# Mutating a minibinder against a DUF4145 protein

The target was a DUF4145 domain-containing protein from Microbacteriaceae.

Target sequence: MARTVVEAAAKANGITSGNLVTKIDKMKDAGLIRAVLADAAHEVRHLGNDMAHGDLDDLPDSDDVQDVLELMKQILNEVFQSPAIAARLKNRRMG

Starting binder: SNENRKELKIIYSDLAEFYSSLKERVSLYKKAPDSEKTRAAIRILESFMSETKEIMRTIERILAQ

Computed backbone of the complex, before any changes:
């Protein structure tokens, strides 16, 4: 589910090879990361709603949930934390 | 930027709803008859709760900057 959303977004933008981490890196380079993060968060909210109303025997694929959570952790690190680090390194070289 | 902050707040809200759904589901399993299947489900769901909370705390730190 969440892996499918990421792969569909990557495929729609010509990113068709590599593992999940590689696809995240390519999407970062293409400027797609904010939309992917928002879509991932939306998807886990829907999975949670389905769990809240579904049979106890019908758990979502735990690999899919783990992949979404890992995706979100990597995106937050790549997009929101790493640019601040890079800016600090750039300032050191210029100063 | 204000746009990044607005988007992060929306993402945080979606994660908070997910966390609440996981917590509710754990409660349902704890009320069900005890079994290996039920215990395994609880462990998986509690692991997801922990990971989700970690992500939410990261967003909180970013928003606090």
């Amino acid at each position: 589910m969440a892996r499918t959303v990421v792969e569909a977004a990557a495929k729609a933008n010509g990113i068709t090879s590599g593992n999940l981490v590689t696809k995240i890196d390519k999407m970062k380079d293409a400027g797609l990361i904010r939309a992917v993060l928002a879509d991932a968060a939306h998807e886990v909210r829907h999975l949670g709603n389905d769990m809240a109303h579904g049979d106890l025997d019908d758990l979502p694929d735990s690999d899919d949930v783990q992949d979404v959570l890992e995706l979100m952790k990597q995106i937050l690190n790549e997009v929101f934390q790493s640019p601040a680090i890079a800016a600090r390194l750039k300032n050191r070289r210029m100063g | 930027s204000n746009e990044n902050r607005k988007e992060l707040k929306i993402i945080y809200s979606d994660l908070a709803e997910f966390y609440s759904s996981l917590k509710e589901r754990v409660s349902l399993y704890k009320k069900a008859p005890d079994s290996e299947k039920t215990r395994a489900a609880i462990r998986i769901l509690e692991s997801f709760m922990s990971e989700t909370k970690e992500i939410m705390r990261t967003i909180e730190r970013i928003l606090a900057q």

Every structure and outcome here was computed, and none was measured in an experiment.

## E17→A/I55→L/I59→W

We began with E17→A/I55→L/I59→W, which was predicted to impair binding severely. In the starting binder, E17 formed a salt bridge with target R45, while I55 and I59 rested against target L69 and L76. Alanine removed a charge and tryptophan may have been too bulky, but the variant could not be placed reliably, and no single mutation could be blamed.

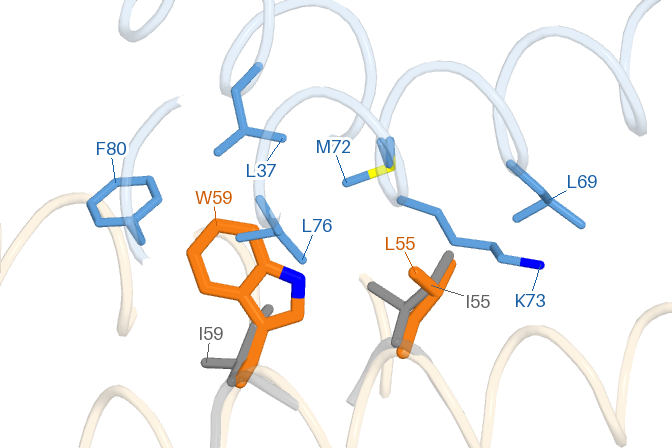
I55→L/I59→W overlaid on the earlier pose near target L69 and L76, with old side chains gray, new ones orange and target residues blue. Throughout, dashed lines are the polar contacts of just the one model drawn; the text follows the consensus of the predictions, so the two can differ.

## E17→Q/R25→K/Y29→K

With E17→Q/R25→K/Y29→K, predicted binding was reduced. Binder R25 and Y29 had hydrogen-bonded to the target backbone between M51 and L56, and both had leaned on that leucine. Disturbing this grip, or losing the salt bridge to target R45, may have mattered, though the new pose was too uncertain to tell.

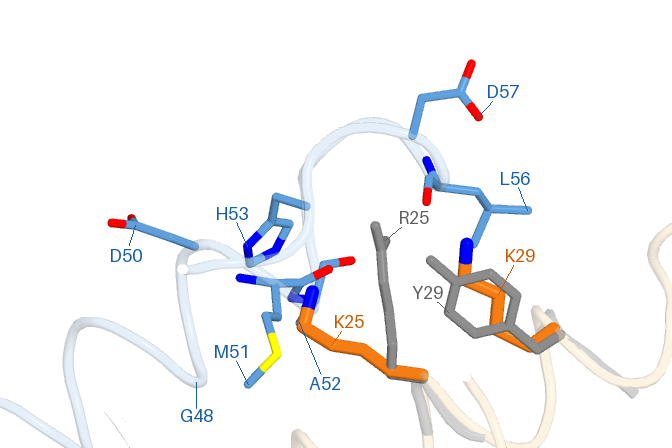
R25→K/Y29→K overlaid on the earlier pose beside target M51, L56 and D57.

## F18→W

On its own, F18→W was expected to reduce affinity sharply. The binder's phenylalanine had sat among target V44, G48, M51 and V65, and no dependable pose emerged with tryptophan. A glycine leaves a shallow hollow on a helix, and this one probably could not accommodate the larger ring system.

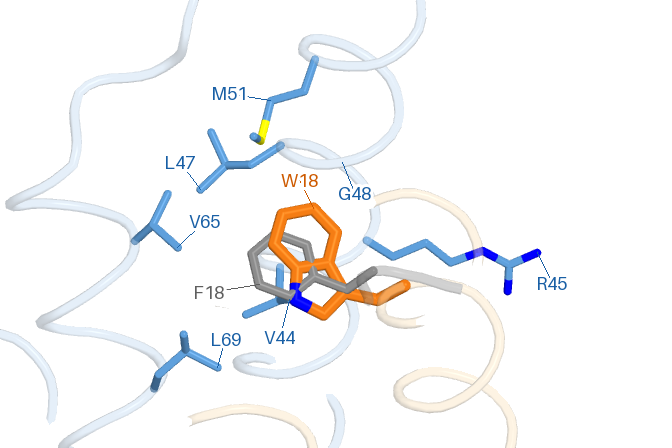
F18→W among target V44, G48, M51 and V65.

## I55→V

Predicted binding was essentially unchanged by I55→V. The shorter side chain traded target L69 for M72 and K73, while binder E51 picked up the contact with L69. Those exchanges apparently balanced out, and the starting design remained the current lead.

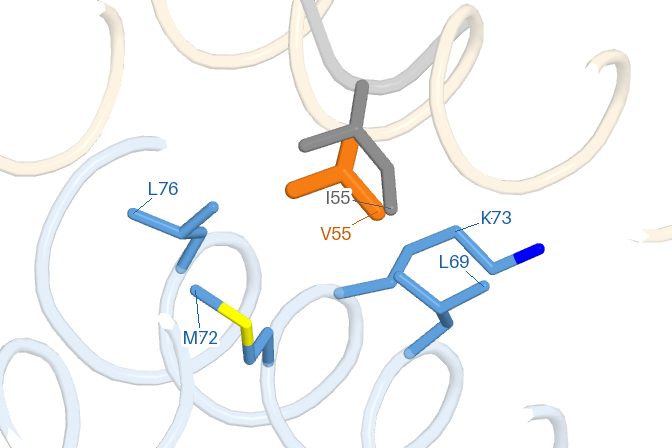
I55→V beside target L69, M72 and K73.

## R25→V/I55→Q

Next came R25→V/I55→Q, and predicted binding was greatly reduced. Valine could not supply arginine's hydrogen bonds to the target backbone, and glutamine put a polar group where isoleucine had met target L69. Either could have been costly, and there was no trustworthy pose to examine.

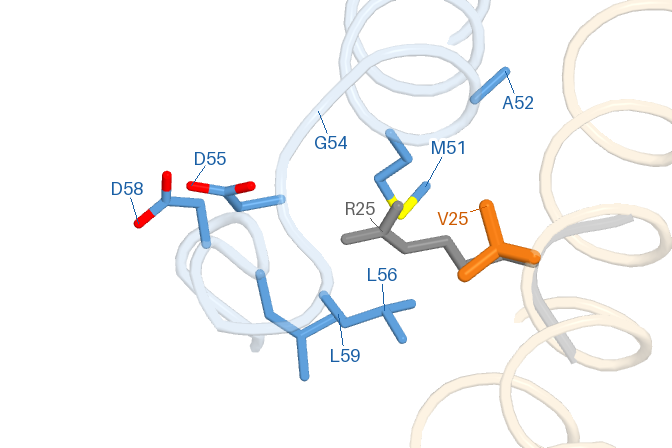
R25→V overlaid on the earlier pose near target M51, G54, D55 and L56.

## F48→W/E54→W

The F48→W/E54→W variant was expected to enhance affinity. Binder W48 kept target S62, V65 and L69, gave up Q66 and reached P60. Binder W54 lay against target K73, which the glutamate had only grazed. Broad aromatic rings suit both proline and the hydrocarbon stem of lysine, so either mutation could have helped. Both were carried into the current lead.

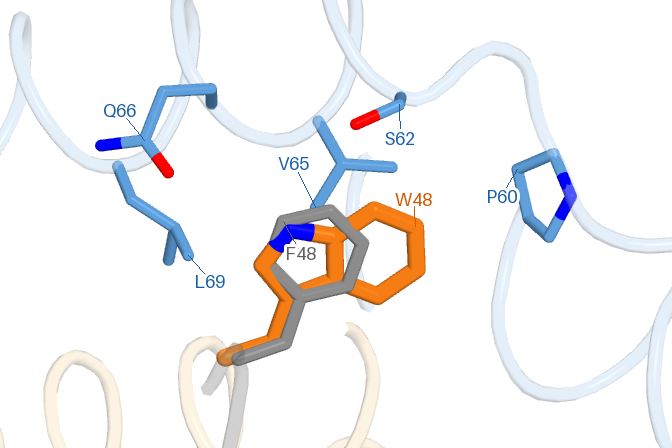
F48→W beside target P60, S62, V65 and L69.

## L15→M/Y29→M/R61→D

L15→M/Y29→M/R61→D left predicted binding about the same. Binder M15 added target V44 to its neighbours A41 and M72, while binder M29 lost the tyrosine's hydrogen bond and most of its contact with target L56. Binder position 61 hardly engaged the target in either form. A gain may have offset a loss, and the variant was set aside.

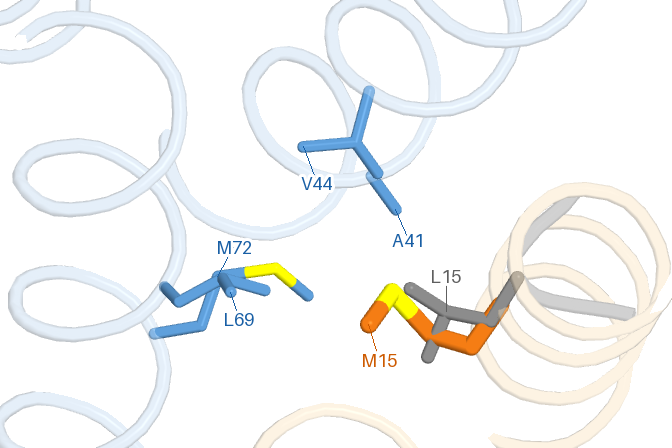
L15→M near target A41, V44 and M72.

## E7→Q/L22→M

Together, E7→Q/L22→M were predicted to impair binding. Binder position 7 lost its salt bridge to target R34, and in a shifted pose the glutamine met target A8, K11, A12 and F80. Binder M22 also lacked the leucine's contact with target M51. The salt bridge may have helped position the helix, although this pair did not isolate its role.

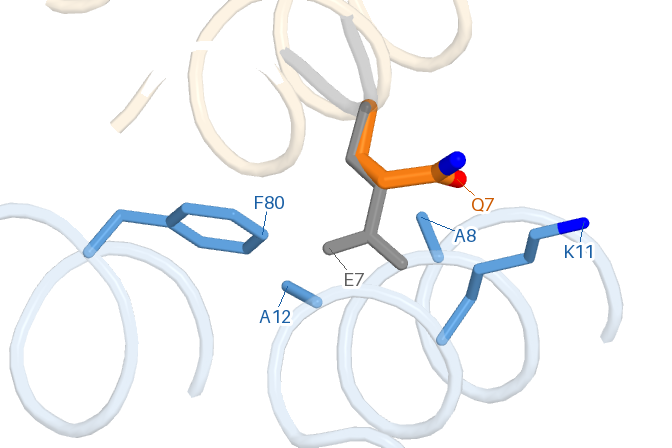
E7→Q near target A8, K11, A12 and F80, with the old binder overlaid on the new pose.

## W48→I/I55→Y

For W48→I/I55→Y, the prediction was a large reduction in binding. Binder W48 had covered target P60, S62, V65 and L69, and binder I55 had nestled among target L69, M72, K73 and L76. Shrinking the first may have left a gap and enlarging the second may have caused crowding, but no reliable pose supported either idea.

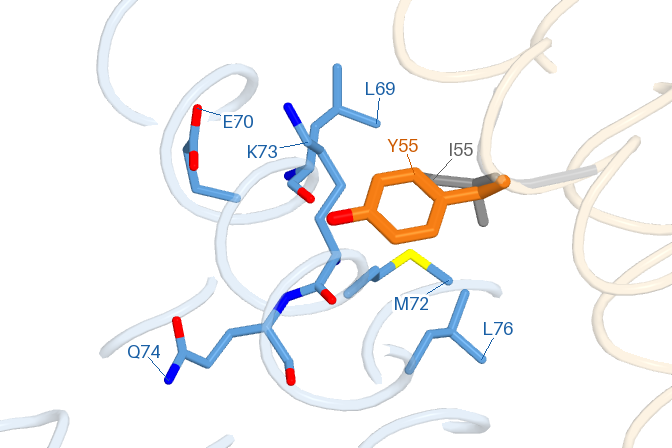
I55→Y overlaid on the earlier pose among target L69, M72, K73 and L76.

## N4→L

The single mutation N4→L was predicted to improve binding. Leucine gave up a hydrogen bond to target R34, yet stayed against that residue and also reached target F80. Nonpolar contact with the aromatic ring was apparently worth more than the polar bond. This variant became the current lead.

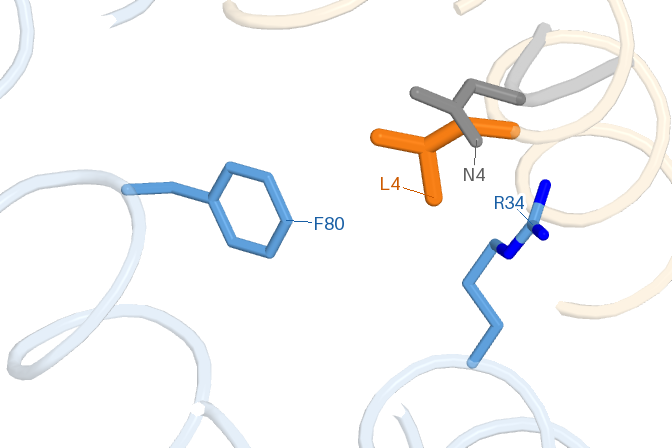
N4→L beside target R34 and F80.

## E7→L/I11→V

After E7→L/I11→V, predicted binding was effectively unchanged. Binder L7 lost the salt bridge but lay against target R34, L37 and A38, while binder V11 exchanged target A38 for M72. Hydrophobic contact may have compensated for the missing charge. The current lead stayed as it was.

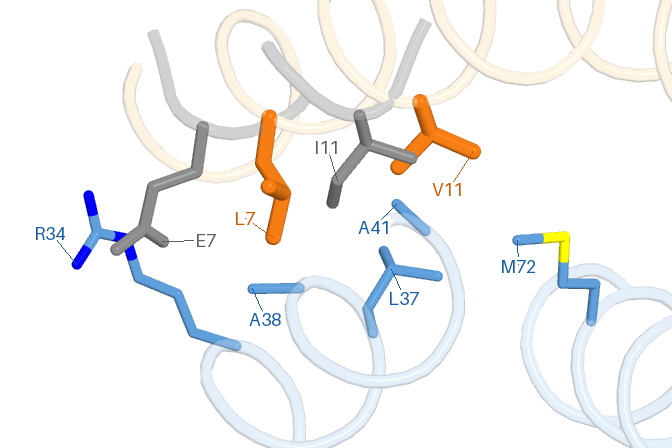
E7→L/I11→V near target R34, L37, A38 and M72.

## E7→L/D14→A/S21→A

E7→L/D14→A/S21→A was expected to leave affinity much the same. Binder positions 7 and 14 lost their salt bridges to target R34 and R45, but the leucine gained target L37 and A38, and A14 gained target V44. Binder A21 only brushed target G48 and M51. The trade of charge for nonpolar contact seemed even, and the variant was not kept.

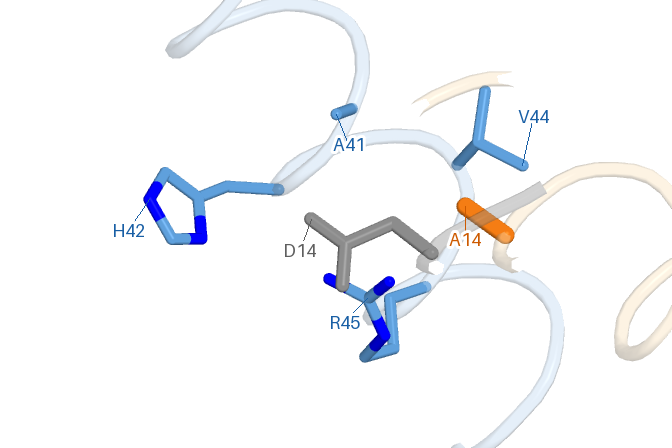
D14→A beside target A41, V44 and R45.

## E17→P/R25→K/W54→K

Predicted binding held steady with E17→P/R25→K/W54→K. Binder K25 still hydrogen-bonded to the target backbone, at M51, D55 and L56, as a long donor side chain could. Binder P17 and K54, however, let go of target R45 and K73. The contacts did not explain why those losses, or a helical proline, cost so little. Nothing was carried forward.

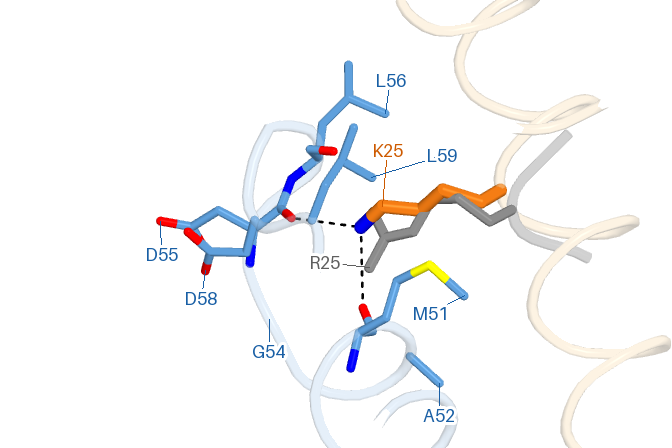
R25→K near target M51, D55, L56 and L59.

## L8→F/I62→S

The pair L8→F/I62→S made no clear difference to predicted binding. Binder F8 reached target R34, L37 and F80, and binder S62 still touched F80, but binder L4 lost its hold on that ring. Contact seemed mostly to have been redistributed, and the current lead stood.

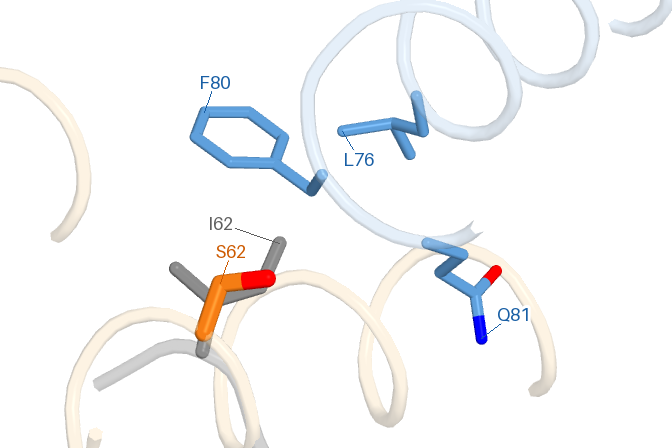
I62→S beside target L76, F80 and Q81.

## S21→A

Tried alone, S21→A left predicted binding unchanged. Serine had rested on target G48, whereas alanine merely skimmed G48 and M51. The hydroxyl evidently contributed little, and this variant was not adopted.

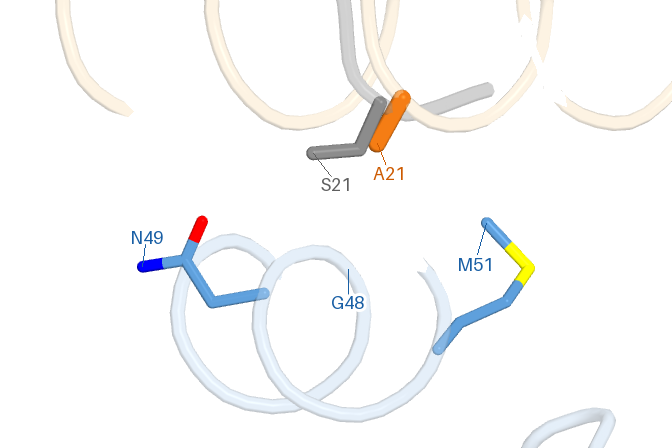
S21→A near target G48, N49 and M51.

## R25→K/W48→H/W54→E

R25→K/W48→H/W54→E was predicted neither to improve nor to impair binding. Binder K25 preserved hydrogen bonds to the backbone of target M51 and D55. The smaller binder H48 retained only target S62 and V65, while binder E54 formed a salt bridge with target K73, perhaps making up for lost ring contact. The current lead was retained.

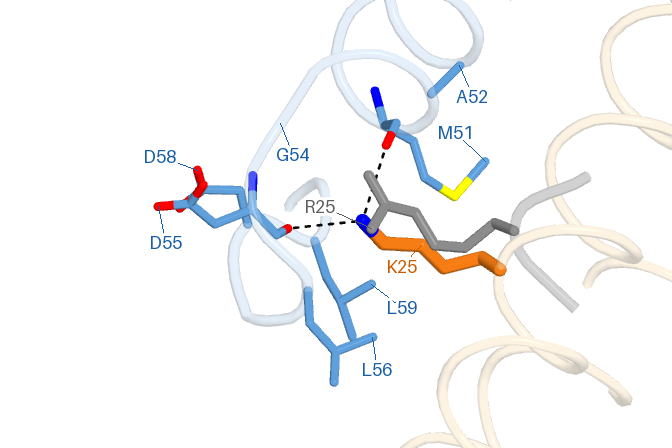
R25→K beside target M51, D55, L56 and L59.

## R25→I

By itself, R25→I was expected to reduce affinity. Isoleucine still touched target M51, but the backbone hydrogen bonds and the contact with target L56 disappeared, as did the salt bridge from binder K37 to target D57. Since lysine had twice kept such bonds in tolerated variants, this position probably needed both reach and a hydrogen-bond donor.

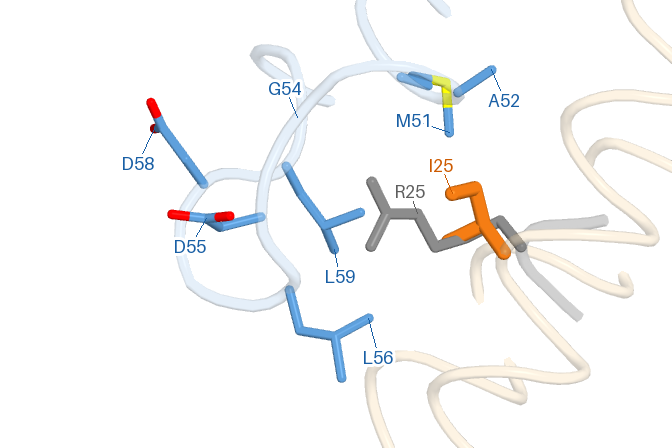
R25→I near target M51, D55 and L56.

## I11→V/D14→A/S21→A

With I11→V/D14→A/S21→A, predicted binding was improved. Binder V11 met target L37, A41 and M72. Binder A14 lost its salt bridge but settled against target A41, V44 and R45, and binder A21 made only glancing contact. Smaller side chains may have let the helices fit more closely. Each mutation had appeared before in a variant with no gain, so the benefit seemed to depend on the combination, and all three were kept.

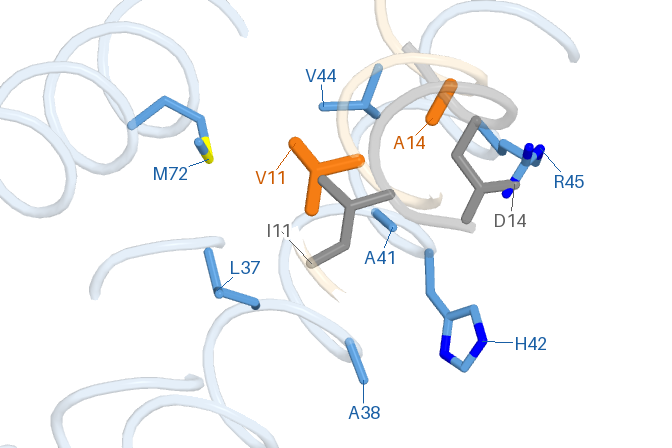
I11→V/D14→A among target L37, A41, V44, R45 and M72.

## What the predictions favored

The best design carried N4→L/I11→V/D14→A/S21→A/F48→W/E54→W, and its predicted binding was greatly improved over the start.

Final binder: SNELRKELKIVYSALAEFYSALKERVSLYKKAPDSEKTRAAIRILESWMSETKWIMRTIERILAQ

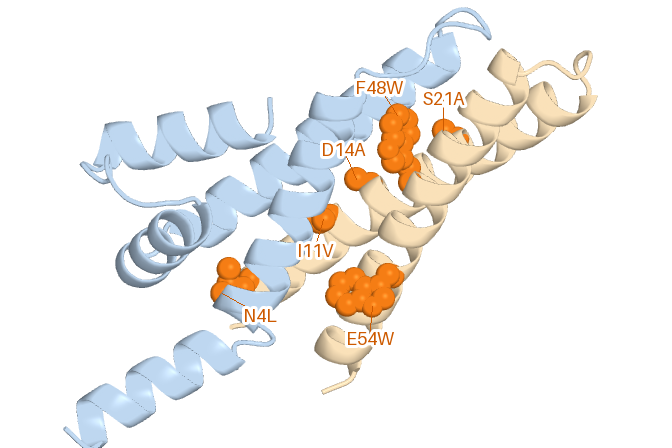
The final complex, with the target pale blue, the binder pale orange and the mutated side chains as orange spheres.

So what did this target want? Along the binder's first helix, the predictions favored leucine at position 4 against target I33, R34 and F80, and small side chains at 11, 14 and 21 together. They favored phenylalanine at binder position 18, over target G48, and a long donor such as arginine or lysine at 25, reaching the target backbone around M51 and D55.

On the binder's second helix, they favored tryptophans at 48 and 54, against target P60, V65 and K73, although neither was indispensable. Binder position 55 suited a compact hydrophobic residue, isoleucine or valine, near target M72.

The predictions argued against enlarging binder F18 to tryptophan or putting a short nonpolar residue at 25. Less certainly, because other mutations came along, they discouraged glutamine or tyrosine at 55 and tryptophan at 59. Individual salt bridges to target R34 and R45 often looked expendable, particularly where nonpolar contact took their place.